# Editing a minibinder against a DUF4376 domain-containing protein

The target is a DUF4376 domain-containing protein.

Target sequence: MSNIDMSLVITAEDKAAEARAAKLAQITVERDRRISGGFTFEGVEYQTRPEDLENMAGAATSALEAIVNGALPGDLRWDDPNVDFAWIAADNSLTPMDAQTTLAMGKAAKRHKQLHIFTARQMKNLAVLPDDFTDDAHWPA

Starting binder sequence: KRYKSIKKRLKRIMKKLEKKMNSPKGNDIDKLEQFEELFEILEDFLEFVEFMDDDDDDDDDDDEQ

Predicted structure:
Amino acid sequence: MSNIDMSLVITAEDKAAEARAAKLAQITVERDRRISGGFTFEGVEYQTRPEDLENMAGAATSALEAIVNGALPGDLRWDDPNVDFAWIAADNSLTPMDAQTTLAMGKAAKRHKQLHIFTARQMKNLAVLPDDFTDDAHWPA
Amino acid sequence: KRYKSIKKRLKRIMKKLEKKMNSPKGNDIDKLEQFEELFEILEDFLEFVEFMDDDDDDDDDDDEQ
């Protein structure tokens, strides 16, 4: 017998830490799936892949600038004086948008991502991670 | 990447808006209230963009090994 190998003594704690780490990663994947899965704004669904969110932030920035420079509600030519501005919805239809609506959509897209990030952070801080973390009840609408 | 460019644009718009708010000659109260609301939205958006641009994204991956 019998020295106890200290590396063997810690394996149960290592397995528990490994299981928690795996579930934390799964929660991140679920968060990102929901962030990138689209959102509904004013009754229309829009895609929210990372590139879409970047484009929405850029468009919202341009809309902010246009409003500061005097763009009025209802003006669809706030971005290009020769072309009505529109956004492509998830079903590939066009949603005409003035600067005010474009800004509101960008703010809503920002909130969509922020709320999911915050939800996942709160979940990851729990001592016991929920097995049912994919249930819609855990996540923002 | 693109968020860094957006951040620079937002800071430029912020300075422009501050000049408009601090130079109210000819501005009415409704316009100043609109500018203040835009300033708050702009600050919120800048905070969001700075969050997105941060490489240390608050443990999006808590499994730092």

All structures and outcomes below are predictions from a structural model, plausible but unverified by experiment.

## Design 1: Ile13Arg and Asp62Ser

Ile13, in the binder's first helix, rests against target Glu65, while Asp62 in the acidic tail has no steady partner. Replacing them with arginine and serine is predicted to destabilize the complex severely. No reliable binding arrangement emerges, so putting a positive charge near a glutamate is not enough in this pair. The starting binder remains the parent sequence, the best so far and the basis for further edits.

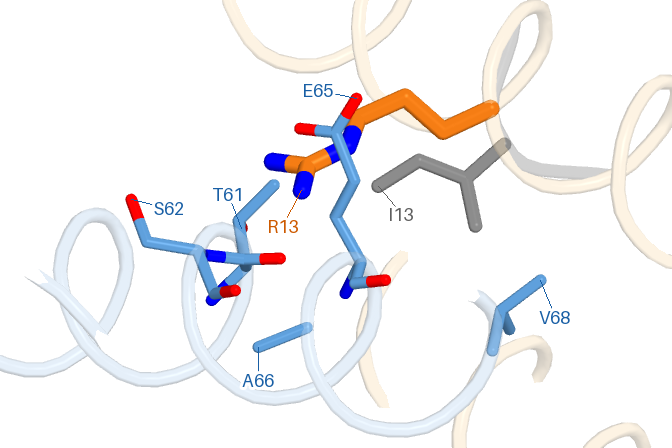
Ile13Arg laid onto the parent's pose, with the old side chain gray, the new one orange, and target residues including Glu65 and Val68 blue. Throughout, dashed lines are the polar contacts of just the one model drawn; the text goes by what most predictions agree on, which may be fewer bonds.

## Design 2: Leu10Ile and Phe48Leu

Leu10 in the first helix touches target Thr61, and Phe48 in the second lies against target Lys110 and Gln114. Together, the edits sharply diminish predicted binding. The binder has no dependable placement, which suggests that shape matters at one or both sites even when hydrophobic character is kept. Neither edit is retained.

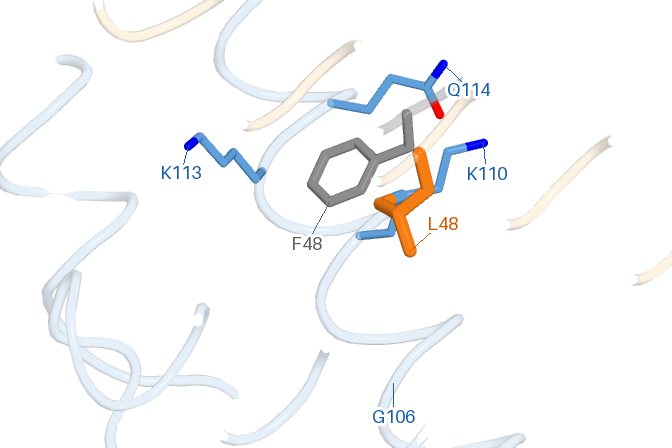
Phe48Leu near target Lys110, Lys113 and Gln114.

## Design 3: Phe48Leu and Asp63Pro

The ring beside target Lys110 and Gln114 again gives way to leucine, now with proline replacing the unengaged tail residue Asp63. This design is predicted to destabilize the complex and is dropped. Leu48 reaches Lys110 but not Gln114, which binder Phe51 picks up. Leucine may cover these long side chains less well than a ring does, though the proline could also contribute.

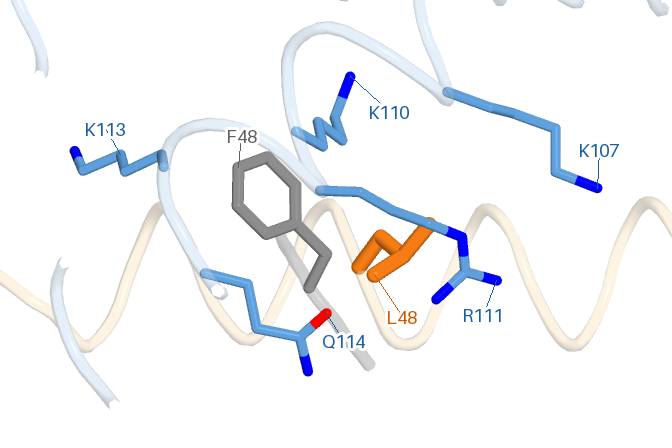
Phe48Leu among target Lys107, Lys110, Lys113 and Gln114.

## Design 4: Leu10Thr and Phe45Tyr

Leu10 meets target Thr61, while Phe45 in the second helix sits over the small target residues Ala57, Ala60 and Gly106. Predicted binding diminishes greatly with these edits, and the parent sequence stands. No convincing complex forms in the model. Both replacements bring a hydroxyl group, which may be costly to bury without a hydrogen-bond partner.

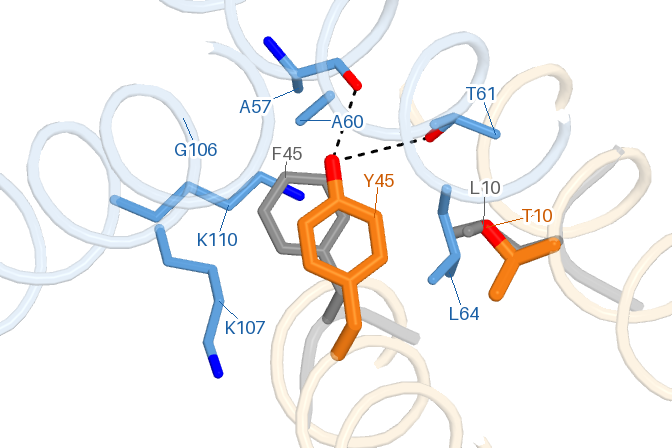
Phe45Tyr and Leu10Thr with target Ala57, Ala60, Thr61 and Gly106.

## Design 5: Lys20His and Leu42Phe

Lys20 in the first helix leans on target Val68, and Leu42 in the second just grazes target Leu64. The pair is predicted to destabilize the complex badly and is discarded. The binder's position becomes uncertain. Rigid rings might fit poorly where more flexible side chains sit, but neither edit can be singled out.

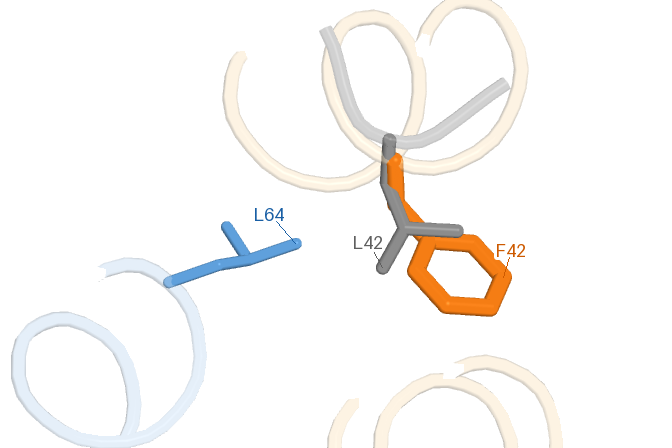
Leu42Phe beside target Leu64.

## Design 6: Leu10Ser

Leu10, the neighbor of target Thr61, changes to serine on its own. This is predicted to diminish binding, so leucine stays. Ser10 hardly reaches Thr61, suggesting that the position needs enough nonpolar bulk to span the gap between the helices.

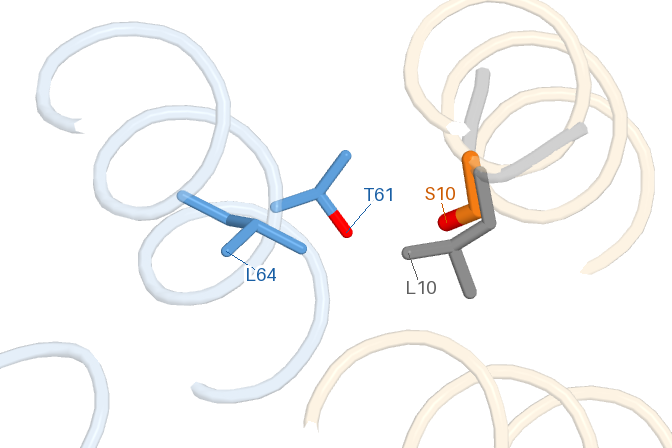
Leu10Ser facing target Thr61 and Leu64.

## Design 7: Ile13Val and Phe45Ile

Two binder side chains shrink: Ile13 beside target Glu65, and Phe45 over target Ala57, Ala60 and Gly106. The modelled complex is strongly destabilized, and both edits are set aside. With no trustworthy structure to inspect, one possible reason is that shorter, branched side chains leave the interface underfilled.

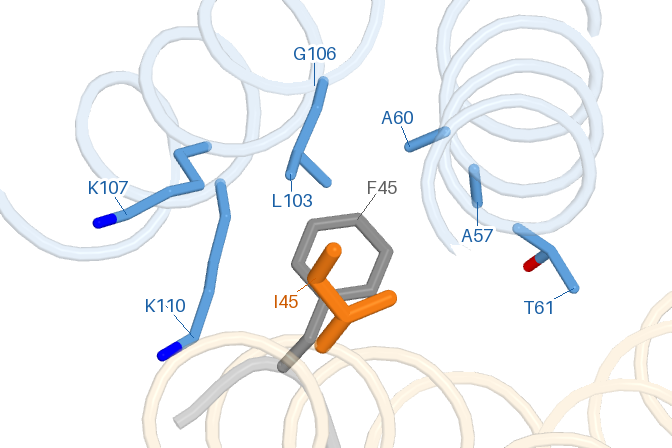
Phe45Ile near target Ala57, Ala60 and Gly106.

## Design 8: Lys1Met and Glu64Tyr

Lys1 and Glu64 lie at opposite ends of the binder, neither in lasting contact with the target. Replacing them is predicted to boost binding, and this design becomes the parent sequence. Tyr64 settles against target Arg121, while Met1 stays free. Binder Tyr3 gains a hydrogen bond to the backbone of target Glu54, and binder Ile41 meets target Lys107. An aromatic ring is a plausible partner for arginine, although the gain belongs to the two edits jointly.

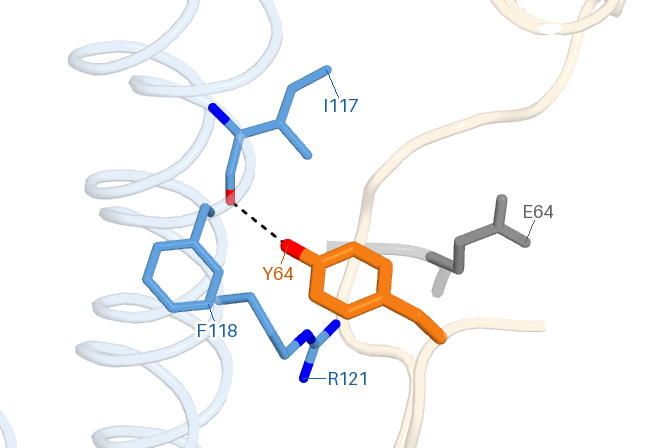
Glu64Tyr near target Ile117, Phe118 and Arg121, with the old binder laid onto the new pose.

## Design 9: Ile6Ser and Phe45Met

Ile6 in the first helix covers target Ala57 and Gly58. In the current parent sequence, Phe45 contacts target Ala60, Leu103, Gly106 and Lys107. Editing both is predicted to diminish binding drastically, and neither change is kept. The model cannot place the binder reliably, perhaps because both helices give up nonpolar surface at once.

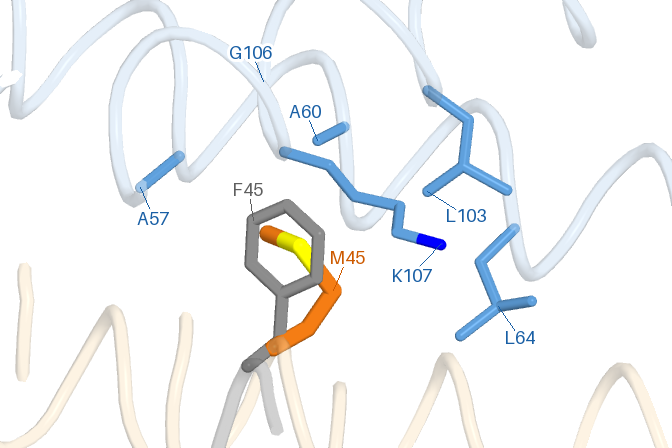
Phe45Met with target Ala60, Leu103, Gly106 and Lys107.

## Design 10: Phe45Met

Here the only edit replaces the ring that spans target Ala60, Leu103, Gly106 and Lys107. It is predicted to destabilize the complex, so Phe45 remains. Met45 holds only Ala60, and binder Lys16 loses its hydrogen bond to target Asn69. Binder Ile13 and Leu42 now reach target Leu64, and binder Asp60 forms a salt bridge with target Arg121, without making up the difference. A slender methionine probably fills this broad patch less completely.

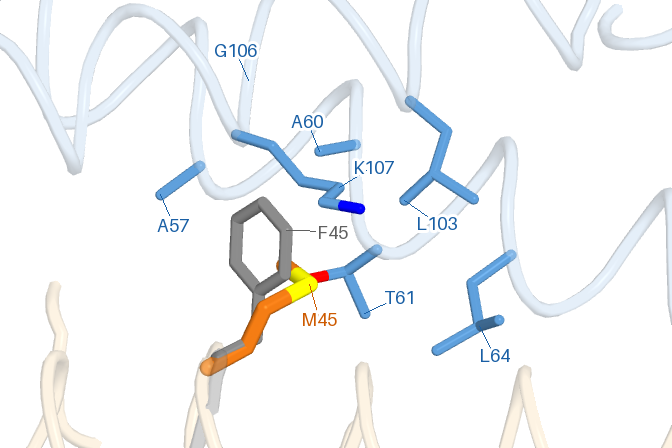
Phe45Met among target Ala60, Leu64, Leu103 and Gly106.

## Design 11: Gln34Arg and Phe45Met

The same Phe45 edit is joined by one at Gln34, a second-helix residue that brushes target Ile67. Predicted binding diminishes, leaving the parent sequence in place. Arg34 also only skims Ile67, and Met45 touches target Ala60 and Leu103. Binder Leu38 shifts from target Leu64 to Val68, binder Leu42 takes up Leu64, and binder Ile41 loses target Lys107. The arginine seems to offer nothing to offset the missing ring.

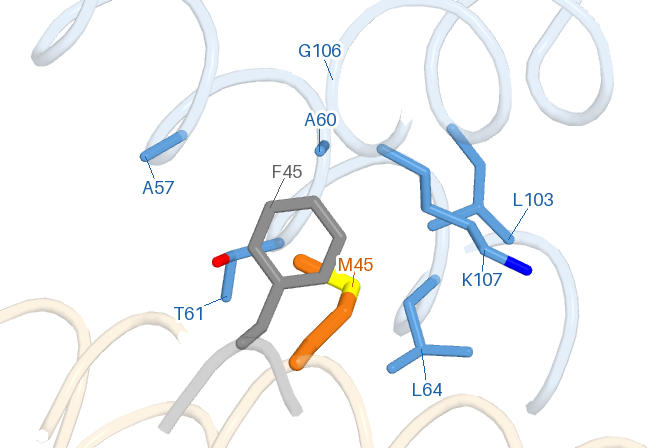
Phe45Met beside target Ala60, Leu103 and Lys107.

## Design 12: Ile6Ser

Ile6, which lies over target Ala57 and Gly58, now changes alone. The edit is predicted to destabilize the complex severely and is rejected. No credible docking remains, so this change could by itself account for the result of design 9. Alanine and glycine leave a shallow surface on the target helix, which likely needs a substantial hydrophobic side chain to cover it.

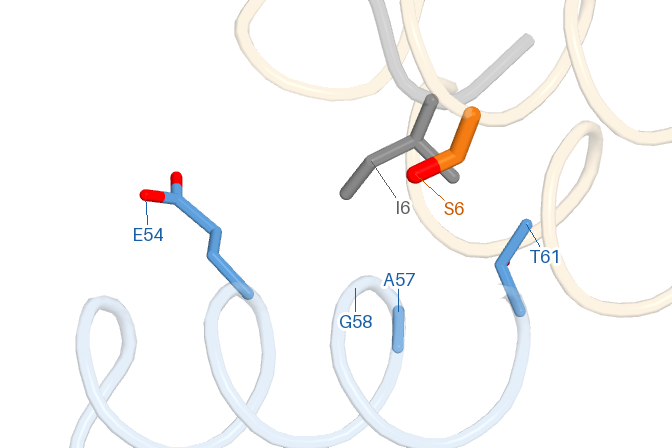
Ile6Ser opposite target Ala57 and Gly58.

## Design 13: Asp61Gln

Asp61 in the tail makes only glancing contact with target Arg121. Removing its charge is predicted to diminish binding, and the aspartate is kept. Gln61 has no steady partner. Binder Leu38 loses target Leu64 and binder Phe45 loses target Lys107, while binder Phe51 gains target Gln114 and binder Asp59 pairs with target Lys124. Weaker attraction to this basic region is possible, but the contacts give no clear explanation.

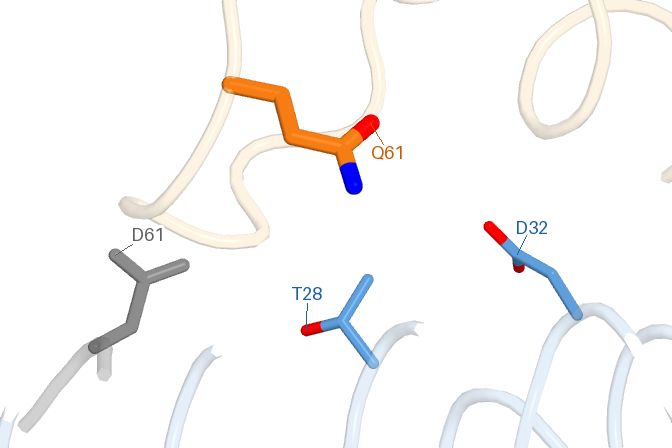
Asp61Gln with target Thr28 and Asp32, the old binder laid onto the new pose.

## Design 14: Arg2Thr and Gln65Glu

Arg2, just ahead of the first helix, lies against target Glu54, forming a salt bridge and a backbone hydrogen bond, and also hydrogen-bonds to target Asn55. The binder's terminal Gln65 has no regular contact. The edits are predicted to stabilize the complex, and both enter the parent sequence.

Thr2 scarcely meets Glu54, but binder Tyr3 gains a backbone hydrogen bond to that residue, and binder Phe48 regains target Gln114. A smaller residue may let the helix seat better, or the added acid may suit the target's basic region. The two effects cannot be separated here.

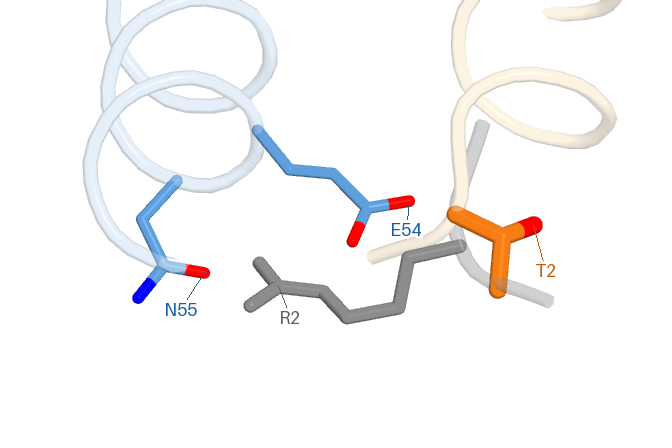
Arg2Thr beside target Glu54 and Asn55.

## Design 15: Met52Gln

Met52, late in the second helix, rests against target Lys113. Glutamine boosts predicted binding and is carried forward. Gln52 hydrogen-bonds to Lys113, and binder Phe45 adds contact with target Ala57. Glutamine has a similar reach to methionine, but its amide oxygen is probably a better partner for the lysine's charged tip.

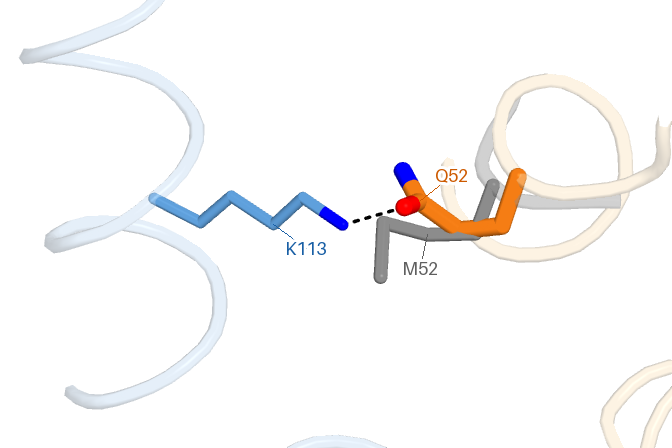
Met52Gln next to target Lys113.

## Design 16: Asp63Met

Asp63 in the tail has no persistent target contact. Methionine leaves predicted binding essentially unchanged and is not adopted. Met63 is equally unengaged, so its added hydrophobic surface apparently finds nothing to cover.

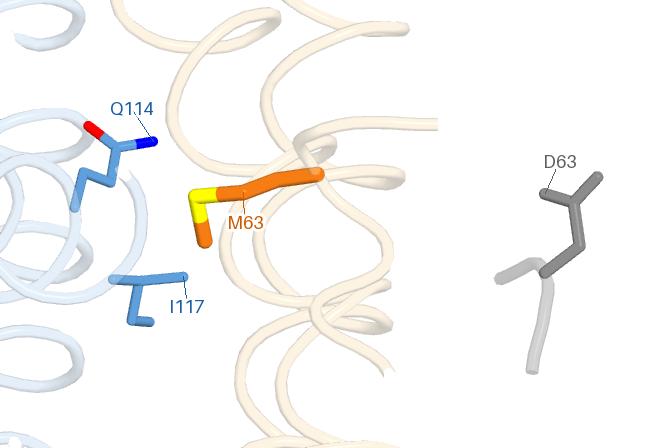
Asp63Met near target Gln114 and Ile117, with the old binder laid onto the new pose.

## Design 17: Arg9Leu and Phe45Met

Arg9 in the first helix touches target Thr61, hydrogen-bonds to Ser62 and forms a salt bridge with Glu65. Phe45 now spans target Ala57, Ala60, Gly106, Lys107 and Lys110. With both replaced, the complex is predicted to be about as stable as before, and the parent sequence is retained.

Leu9 keeps only Thr61, while Met45 meets target Ala60, Thr61 and Leu103. Binder Ile13 gains target Leu64, and binder Lys16 gains target Val68. Nonpolar contact around Thr61 may offset the cost of methionine seen earlier, but the parent sequence has also changed, so Leu9 cannot take sole credit.

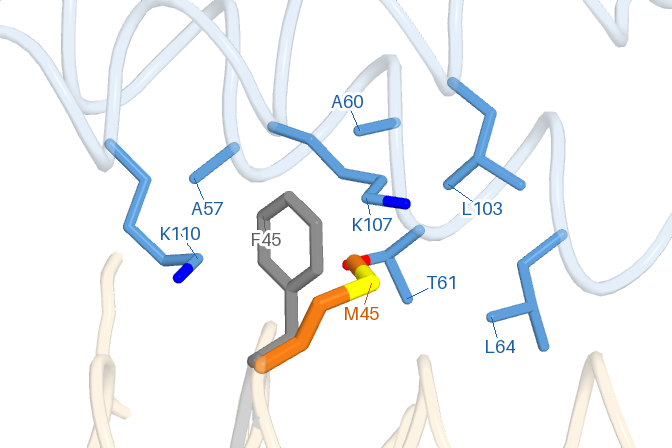
Phe45Met among target Ala60, Thr61 and Leu103.

## Design 18: Lys15Ala

Lys15 sits in the first helix without steadily touching the target. Trimming it to alanine makes no appreciable difference to predicted binding, and the edit is not kept. Ala15 also stays clear, although binder Leu38 gains target Leu64. The position probably lies outside the binding face.

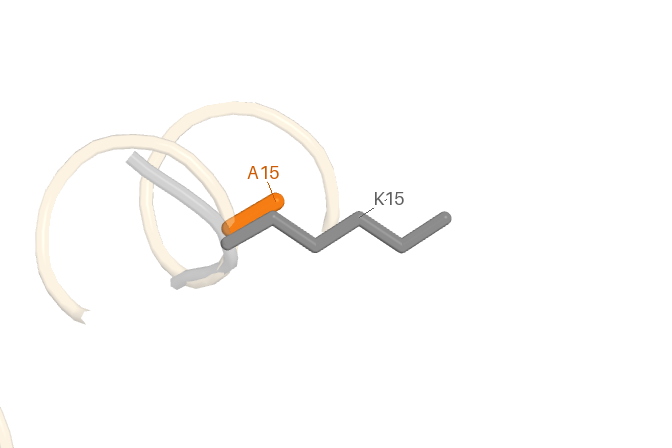
Lys15Ala, with no target residue near enough to draw.

## The resulting binder

Design 15 is the best overall, carrying Lys1Met, Arg2Thr, Met52Gln, Glu64Tyr and Gln65Glu. It is predicted to bind far better than the starting sequence, and its interface is modelled with confidence. In this structure Met1 touches target Gly58, while Tyr64 no longer shows steady contact with target Arg121, leaving that pairing's importance uncertain.

Final sequence: MTYKSIKKRLKRIMKKLEKKMNSPKGNDIDKLEQFEELFEILEDFLEFVEFQDDDDDDDDDDDYE

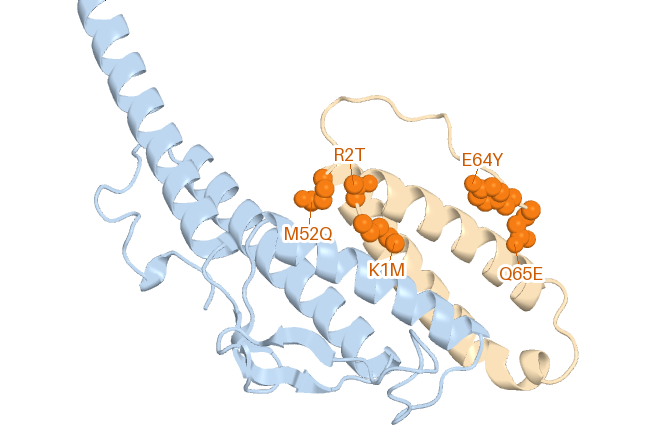
The whole final complex, with the target pale blue, the binder pale orange and side chains that differ from the start as orange spheres.

## What the predictions favor

The predictions favor two binder helices that present a largely hydrophobic face. On the first, Ile6 covers target Ala57 and Gly58, and Leu10 reaches target Thr61. Both appear to need nonpolar bulk. On the second, a broad ring at position 45 suits the patch around target Ala60 and Gly106, with methionine breaking even only in a design that also carries Leu9. Ile13 and Phe48 also look worth keeping, though that evidence comes from paired edits.

At the edges, the models favor a hydrogen-bond acceptor at position 52 for target Lys113, and aspartate over glutamine at position 61. The salt bridges of binder Arg2 and Arg9 appear dispensable in the combinations tried. The changes to avoid are serine at position 6 or 10, methionine alone at 45 and, less certainly, branched or hydroxyl-bearing replacements for Leu10 and Phe45.